Variants of an antibody Fv against isomaltosyltransferase

Our target was isomaltosyltransferase (ctsY) from Sporosarcina globispora, represented by this sequence: VEYEAEFGVQSGVSTNTNHAGYTGTGFVDGFETLGDNVAFDVSVKAAGTYTMKVRYSSGAGNGSRAIYVNNTKVTDLALPQTTSWDTWGTATFSVSLSTGLNTVKVSYDGTSSLGINFDNIAIV

The starting Fv had these heavy (H:) and light (L:) chains, each numbered sequentially: VH: EVQLVESGGGLVQPGRSLRLSCAASGFTFDDYAIHWVRLAPGKGLEWVSGISWDSGSIGYADSVKGRFTISRDNAKNSLYLQMNSLRAEDTALYYCAKDRDYRQESYAFDVWGQGTTVTVSS VL: QSVVTQPPSASGSLGQSVTISCTGTSSDVGGHNYVSWYQQHPGKAPKLMIFHVSKRPSGVPDRFSGSKSGNTASLTVSGLQAEDEADYYCSSEAGSNLVFGGGTKLTVL

In silico complex, binder last:
């Protein structure tokens, strides 16, 4: 199941379409101030460890974003440089999810770096 | 100190050419997009042209397309504007301006020069 | 070519608030969040006050705020001070181009 970034709950960020190759109707950028994020309600039928992936573009260099689940930081996800702002990469992370609804955030916090364009997040 | 210094302005007749230069210092020039913006009496600010950090993306305002050419020399920390077929409407104070974002186009200009004046008159 | 419209002038008394509008179309101001505001005093280069509609660069007082609704962006200057008297320009991405509004002369009474 894919969760398009532009349909997540956006805080401090915005939806844009100025680079080709995004899925859905756009991508999210504008991660600039501490706490800027996109949040998703992710529902699973069983508690357990899941692999999730982020589709992104990072044309300026090797970037990073913090991942929060249910308001607890899980990891600083590395987002290796993409060839350009019009090319898209994927990065994966493991996360423990509870049965039912979980809030997953892709966030700019004190350990995050560079601008990135965020396209979608998915359970693999 | 982060600085941009424009030069090359002057008084020229219509149909002639000028080449503007912008010398950058105090930051890593080849990490930022740089733009030309002009201020004409009574008309306010007008974006003229922009060039990405690696020259891979270049844009021009419709009013100057085909007549003006933007370029940069990252080894010399310099930005250029070749202005051909000048018209009276090109009379303005020309600024160079730096995009605020590292290797990304935000279209927000955080550093400006003091400008160089171009006057196109018979 | 895209046109972005600002009122030619605005005024307010010391300590009051003033709002300057910047109206475009769905192809520019209304279509994305690449909208900025600049302050320019006579004889000086422009200064970036707001970017991405509502974000303030470091060093810009929080009495400067930005917002957008539909095709209109707004700059609000609260707690007006004498030094706020200047020309104010908005800018917006418009396809592969950038466009500026015509500018607003703000007078502090």
């Amino acid at each position: 199941v894919e969760y398009e970034a532009e349909f997540g709950v956006q805080s401090g960020v915005s939806t844009n379409t100025n680079h080709a190759g995004y899925t859905g109707t756009g991508f999210v950028d504008g991660f600039e101030t501490l706490g800027d994020n996109v949040a998703f309600d992710v529902s699973v039928k069983a508690a357990g460890t899941y692999t999730m992936k982020v589709r992104y573009s990072s044309g300026a260099g090797n970037g990073s974003r913090a991942i929060y689940v249910n308001n607890t930081k899980v990891t600083d996800l590395a987002l290796p440089q993409t060839t350009s702002w019009d090319t898209w990469g994927t990065a994966t992370f493991s996360v423990s999810l509870s049965t039912g609804l979980n809030t997953v955030k892709v966030s700019y916090d004190g350990t995050s770096s560079l601008g990135i364009n965020f396209d979608n997040i998915a359970i693999v | 100190e982060v600085q941009l210094v424009e030069s090359g302005g002057g008084l020229v007749q219509p149909g002639r050419s000028l080449r503007l230069s912008c010398a950058a210092s105090g930051f890593t020039f080849d990490d930022y997009a740089i733009h030309w913006v002009r201020l004409a009496p009574g008309k306010g600010l007008e974006w003229v042209s922009g060039i990405s950090w690696d020259s891979g993306s270049i844009g021009y305002a419709d009013s100057v397309k085909g007549r003006f050419t933007i370029s940069r020399d990252n080894a010399k920390n310099s930005l250029y504007l070749q202005m051909n077929s000048l018209r009276a409407e090109d009379t303005a104070l020309y600024y160079c301006a730096k995009d605020r974002d590292y290797r990304q186009e935000s279209y927000a200009f955080d550093v400006w020069g003091q400008g160089t004046t171009v006057t196109v008159s018979s | 070519q895209s046109v972005v419209t600002q009122p030619p002038s605005a005024s307010g008394s010391l300590g009051q608030s003033v709002t300057i509008s910047c109206t475009g179309t769905s192809s520019d101001v209304g279509g994305h969040n690449y909208v900025s505001w600049y302050q320019q005093h006579p004889g000086k280069a422009p200064k970036l006050m707001i970017f991405h509609v509502s974000k303030r660069p470091s060093g810009v007082p929080d009495r400067f705020s930005g917002s957008k609704s539909g095709n209109t962006a707004s700059l609000t200057v609260s707690g007006l001070q004498a030094e706020d008297e200047a020309d104010y320009y908005c800018s917006s991405e418009a396809g592969s181009n950038l466009v500026f509004g015509g500018g607003t002369k703000l007078t502090v009474l």

Every structure and effect described here came from computational prediction, and none was measured.

The first mutant had methionine in place of H:Arg103, arginine in place of H:Gln104 and asparagine in place of L:Phe51. On the target, whose residues carry no prefix, H:Arg103 had touched Ala60 and made a backbone hydrogen bond to Trp85, H:Gln104 had rested against Trp85, and L:Phe51 against Glu32. With these swapped in, the binder ended up weaker in the prediction. It could not be placed reliably, and no single replacement could be blamed. The starting design remained our template, the best design so far.

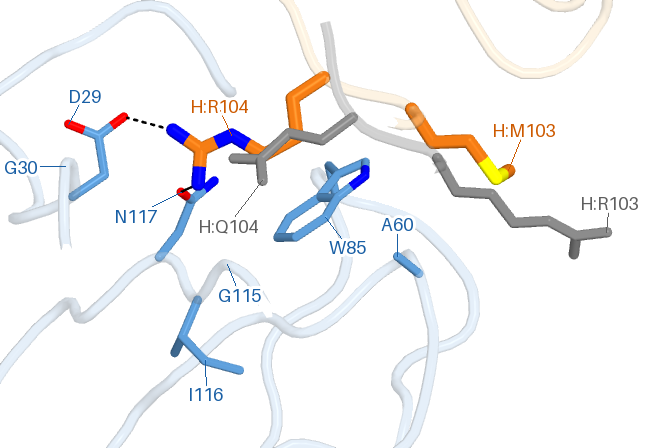
Arginine in place of H:Gln104 and methionine in place of H:Arg103 near Asp29, Ala60 and Trp85, with old side chains gray, new ones orange and target residues blue. Only one of the repeated predictions is pictured each time, with dashes for its possible hydrogen bonds; the text counts only contacts that most of the models share.

Next came alanine in place of L:Tyr34 and tyrosine in place of L:Lys55. L:Tyr34 had lain against Asn16, Asn18 and Asp29, hydrogen bonding to the last. L:Lys55 had bonded to the backbone of Gly12 and Gly30 and formed salt bridges with Glu32 and Asp36. This variant was a weaker predicted binder than the template. Its position was uncertain, but losing either set of polar contacts could have been costly.

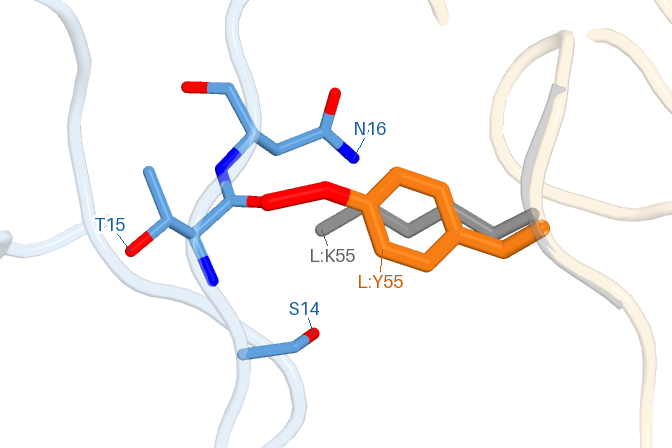
Tyrosine in place of L:Lys55 near Ser14, Thr15 and Asn16, with the template laid onto the mutant's pose.

The third mutant carried lysine in place of H:Gln104 and tyrosines in place of L:His32 and L:His52. The glutamine had touched Trp85, L:His32 had grazed Asn16, and L:His52 had hydrogen bonded to Glu32. When this variant was assessed, its predicted binding was stronger, and it became the template. H:Lys104 kept the Trp85 contact and added a hydrogen bond to Asn117, L:Tyr32 met Asn18, and L:Tyr52 covered Gly30 and Glu32. Larger rings and a positive charge plausibly suited this polar, acidic surface, though the credit could not be divided.

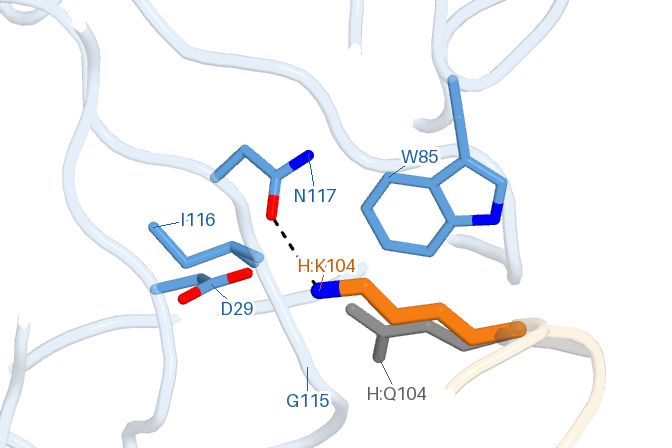
Lysine in place of H:Gln104, with Asp29, Trp85 and Asn117.

We then turned to phenylalanine in place of H:Asp101, a CDR-H3 residue that had sat near the like charge of Glu32. Following this replacement, the binder was expected to hold about as tightly as the template, which we kept. The ring lay against Glu32 and Gly115, but L:Asn33 lost its hydrogen bond to Asp29, so gains and losses may have cancelled.

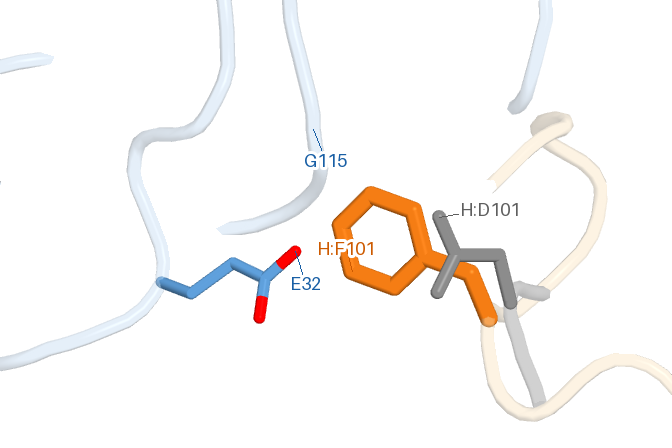
Phenylalanine in place of H:Asp101, with Glu32 and Gly115.

Another mutant put glycine in place of H:Trp53, a CDR-H2 residue that only brushed Trp85 in the template. Introducing it gave a large decline in predicted binding and left no dependable binding position. So slight a contact did not explain that. Perhaps the tryptophan supported neighboring loops, or glycine made its own loop too flexible.

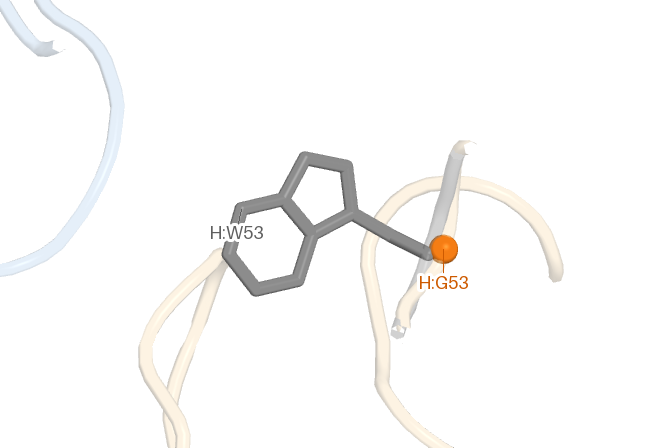
Glycine in place of H:Trp53, with the template laid onto the mutant's pose.

Back in CDR-H3, histidine went in place of H:Arg103, which had contacted Ala60 and made the backbone bond to Trp85. With histidine swapped in, the binder ended up far weaker by prediction, and its placement was unresolved. A backbone bond does not itself require arginine, so the long side chain's reach or charge probably mattered.

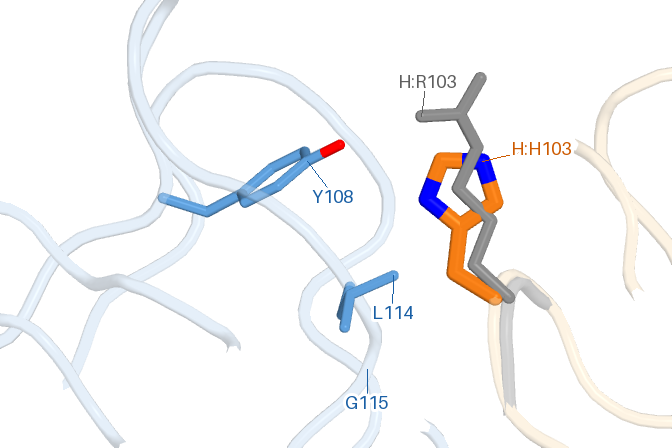
Histidine in place of H:Arg103 near Tyr108, Leu114 and Gly115, with the template laid onto the mutant's pose.

The seventh mutant combined glutamine in place of H:Lys104 with histidines in place of L:Tyr52 and L:Lys55. H:Lys104 had engaged Trp85 and Asn117, L:Tyr52 had covered Gly30 and Glu32, and L:Lys55 had reached Gly12, Glu32 and Asp36. This variant was a far weaker predicted binder than the template. No trustworthy arrangement emerged, though removing two positive charges opposite an acidic surface was a plausible contributor.

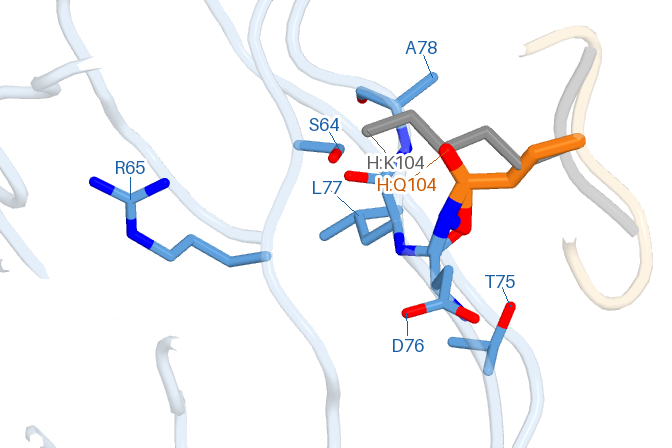
Glutamine in place of H:Lys104 near Ser64, Arg65 and Asp76, with the template laid onto the mutant's pose.

Then came methionine in place of H:Asp101, the acid beside Glu32. On assessment, its computed binding was on par with that of the template, which stayed. Methionine only skimmed Glu32 and Gly115, while L:Asn33 traded its bond to Asp29 for one to the Thr15 backbone. Removing the repulsion was apparently not enough.

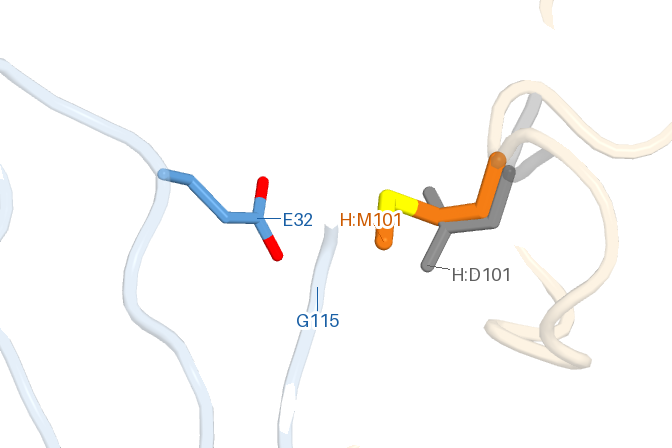
Methionine in place of H:Asp101, with Glu32 and Gly115.

The next mutant had tryptophan in place of H:Asp101, again removing the charge near Glu32. Following this replacement, the binder was predicted to hold far more tightly, and it became the template. The indole lay against Gly30 and hydrogen bonded to Glu32, while H:Lys104 gained contact with Asp29. Since phenylalanine and methionine had made little difference, the likely advantage was a broad ring that could also donate a hydrogen bond.

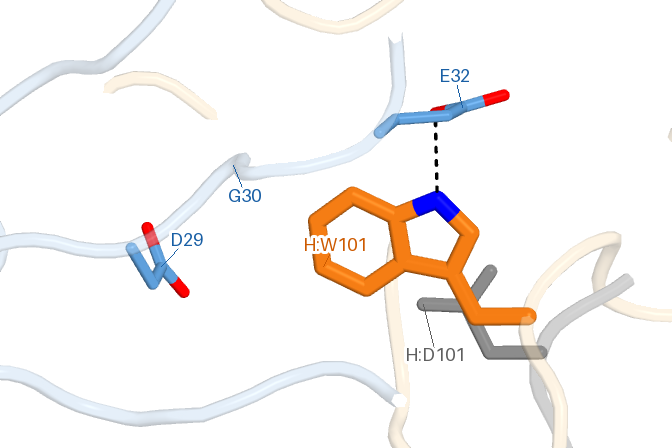
Tryptophan in place of H:Asp101, with Asp29, Gly30 and Glu32.

In CDR-L1, glutamate went in place of L:Tyr32, whose ring had rested on Asn18. Introducing it brought a steep decline in predicted binding, with no clear docking position. The change probably sacrificed useful packing while bringing negative charge toward an already acidic site.

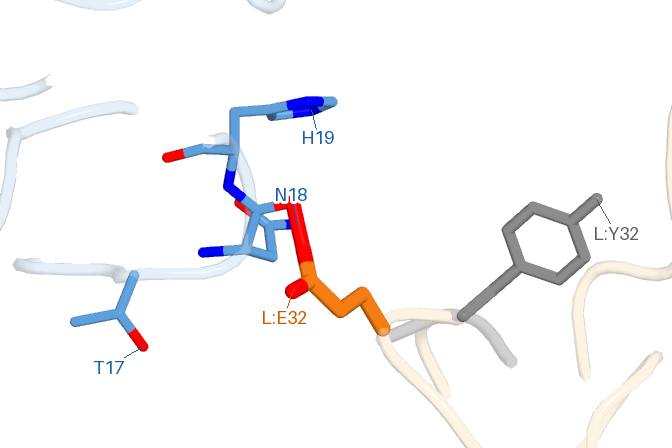
Glutamate in place of L:Tyr32 near Thr17, Asn18 and His19, with the template laid onto the mutant's pose.

In CDR-L3, tyrosine went in place of L:Glu93, which had scarcely reached Asn18. With tyrosine swapped in, the binder ended up stronger in the prediction, and this mutant became the template. The ring settled against Asn18, suggesting a benefit from fuller packing, from shedding an acid, or from both.

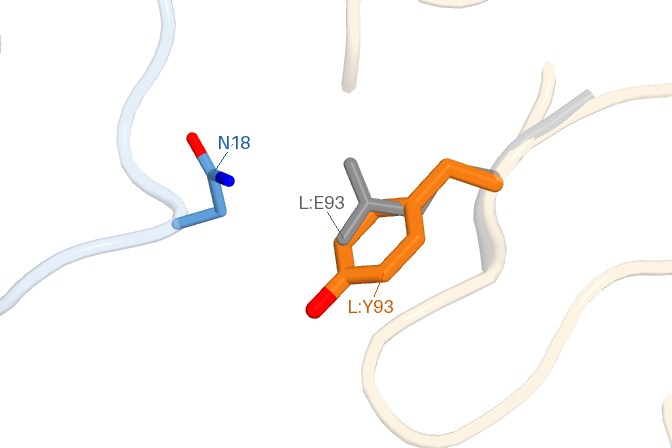
Tyrosine in place of L:Glu93, with Asn18.

We next saw, on its own, asparagine in place of L:Phe51, the framework residue lying against Glu32. This variant was about the same as the template in predicted binding and was not carried forward. Asparagine hydrogen bonded to Glu32, perhaps compensating for the lost ring. That pointed to the heavy-chain replacements as the first mutant's trouble, although the template had since changed.

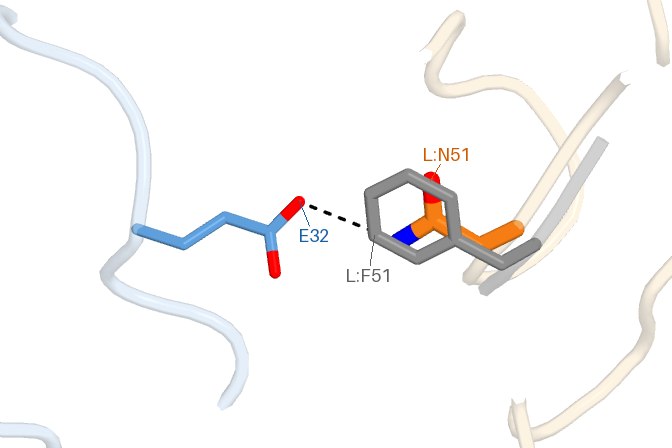
Asparagine in place of L:Phe51, with Glu32.

Another mutant had tyrosine in place of H:Lys104, which by now formed a salt bridge with Asp29, touched Trp85 and Gly115, and bonded to Asn117. When it was assessed, its modelled binding was far weaker than the template's. Tyrosine still touched Trp85 and hydrogen bonded to Asp29 and Asn117, but it could not supply the salt bridge. H:Trp101 also lost its Gly30 contact and its bond to Glu32, so both missing charge and added bulk may have hurt.

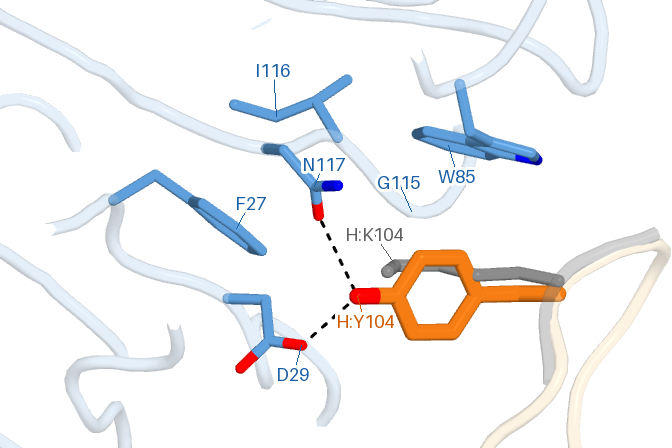
Tyrosine in place of H:Lys104, with Asp29, Trp85, Gly115 and Asn117.

A further mutant combined aspartate in place of H:Lys104, histidine in place of L:Asn33 and lysine in place of L:Tyr34. H:Lys104 had paired with Asp29, L:Asn33 had run along Ser14, Thr15 and Asn16, and L:Tyr34 had bonded to Asn16, Asn18 and Asp29. Following these replacements, the binder was expected to hold less tightly than the template. H:Asp104 kept only the Trp85 contact, L:His33 bonded to Ser14 and Asn16, and L:Lys34 formed a salt bridge with Asp29 but lost Asn18. The new bridge apparently did not offset the combined losses.

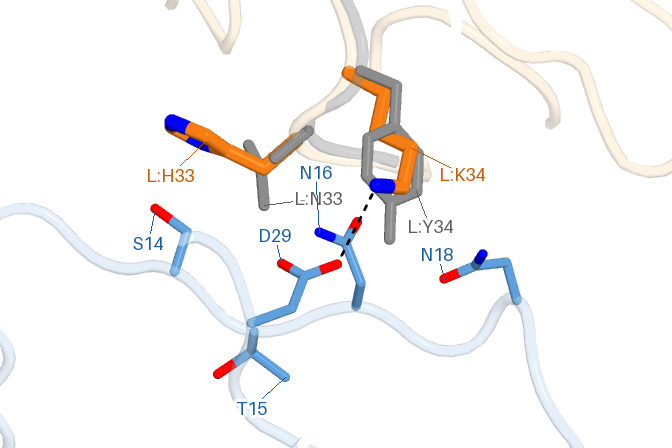
Lysine in place of L:Tyr34 and histidine in place of L:Asn33, with Ser14, Asn16, Asn18 and Asp29.

The best design overall was therefore the eleventh mutant, which differed from the start by H:Trp101, H:Lys104, L:Tyr32, L:Tyr52 and L:Tyr93. It had a confidently modelled interface and far better predicted binding than the start, with this sequence: VH: EVQLVESGGGLVQPGRSLRLSCAASGFTFDDYAIHWVRLAPGKGLEWVSGISWDSGSIGYADSVKGRFTISRDNAKNSLYLQMNSLRAEDTALYYCAKDRWYRKESYAFDVWGQGTTVTVSS VL: QSVVTQPPSASGSLGQSVTISCTGTSSDVGGYNYVSWYQQHPGKAPKLMIFYVSKRPSGVPDRFSGSKSGNTASLTVSGLQAEDEADYYCSSYAGSNLVFGGGTKLTVL

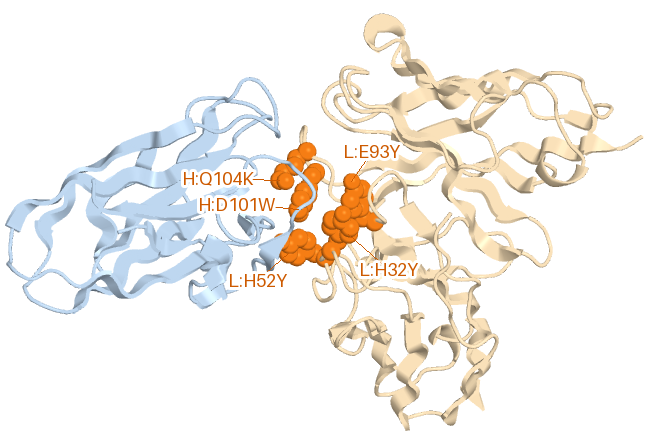
The whole final complex, with the target pale blue, the binder pale orange and side chains that differ from the start as orange spheres.

What, then, did this target want? The predictions favored positive charges and hydrogen bond donors facing its acids: H:Lys104 at Asp29, H:Arg100 and H:Trp101 at Glu32, and L:Lys55 at Asp36. They favored tyrosines over its polar surface, with L:Tyr32, L:Tyr34 and L:Tyr93 around Asn18, and L:Tyr52 along Ser14, Asp29 and Gly30. They also favored keeping the large ring of H:Trp53 and the long side chain of H:Arg103 near Trp85 and Ala60, while H:Tyr102 covered Ala60 and Leu114. Support for H:Arg100 and H:Tyr102 came from contacts alone, and L:Tyr34, L:Tyr52 and L:Lys55 were never varied singly.

The predictions tolerated asparagine in place of L:Phe51. They argued against an acid in place of L:Tyr32, tyrosine in place of H:Lys104, histidine in place of H:Arg103, and stripping away H:Trp53 merely because its contact looked slight.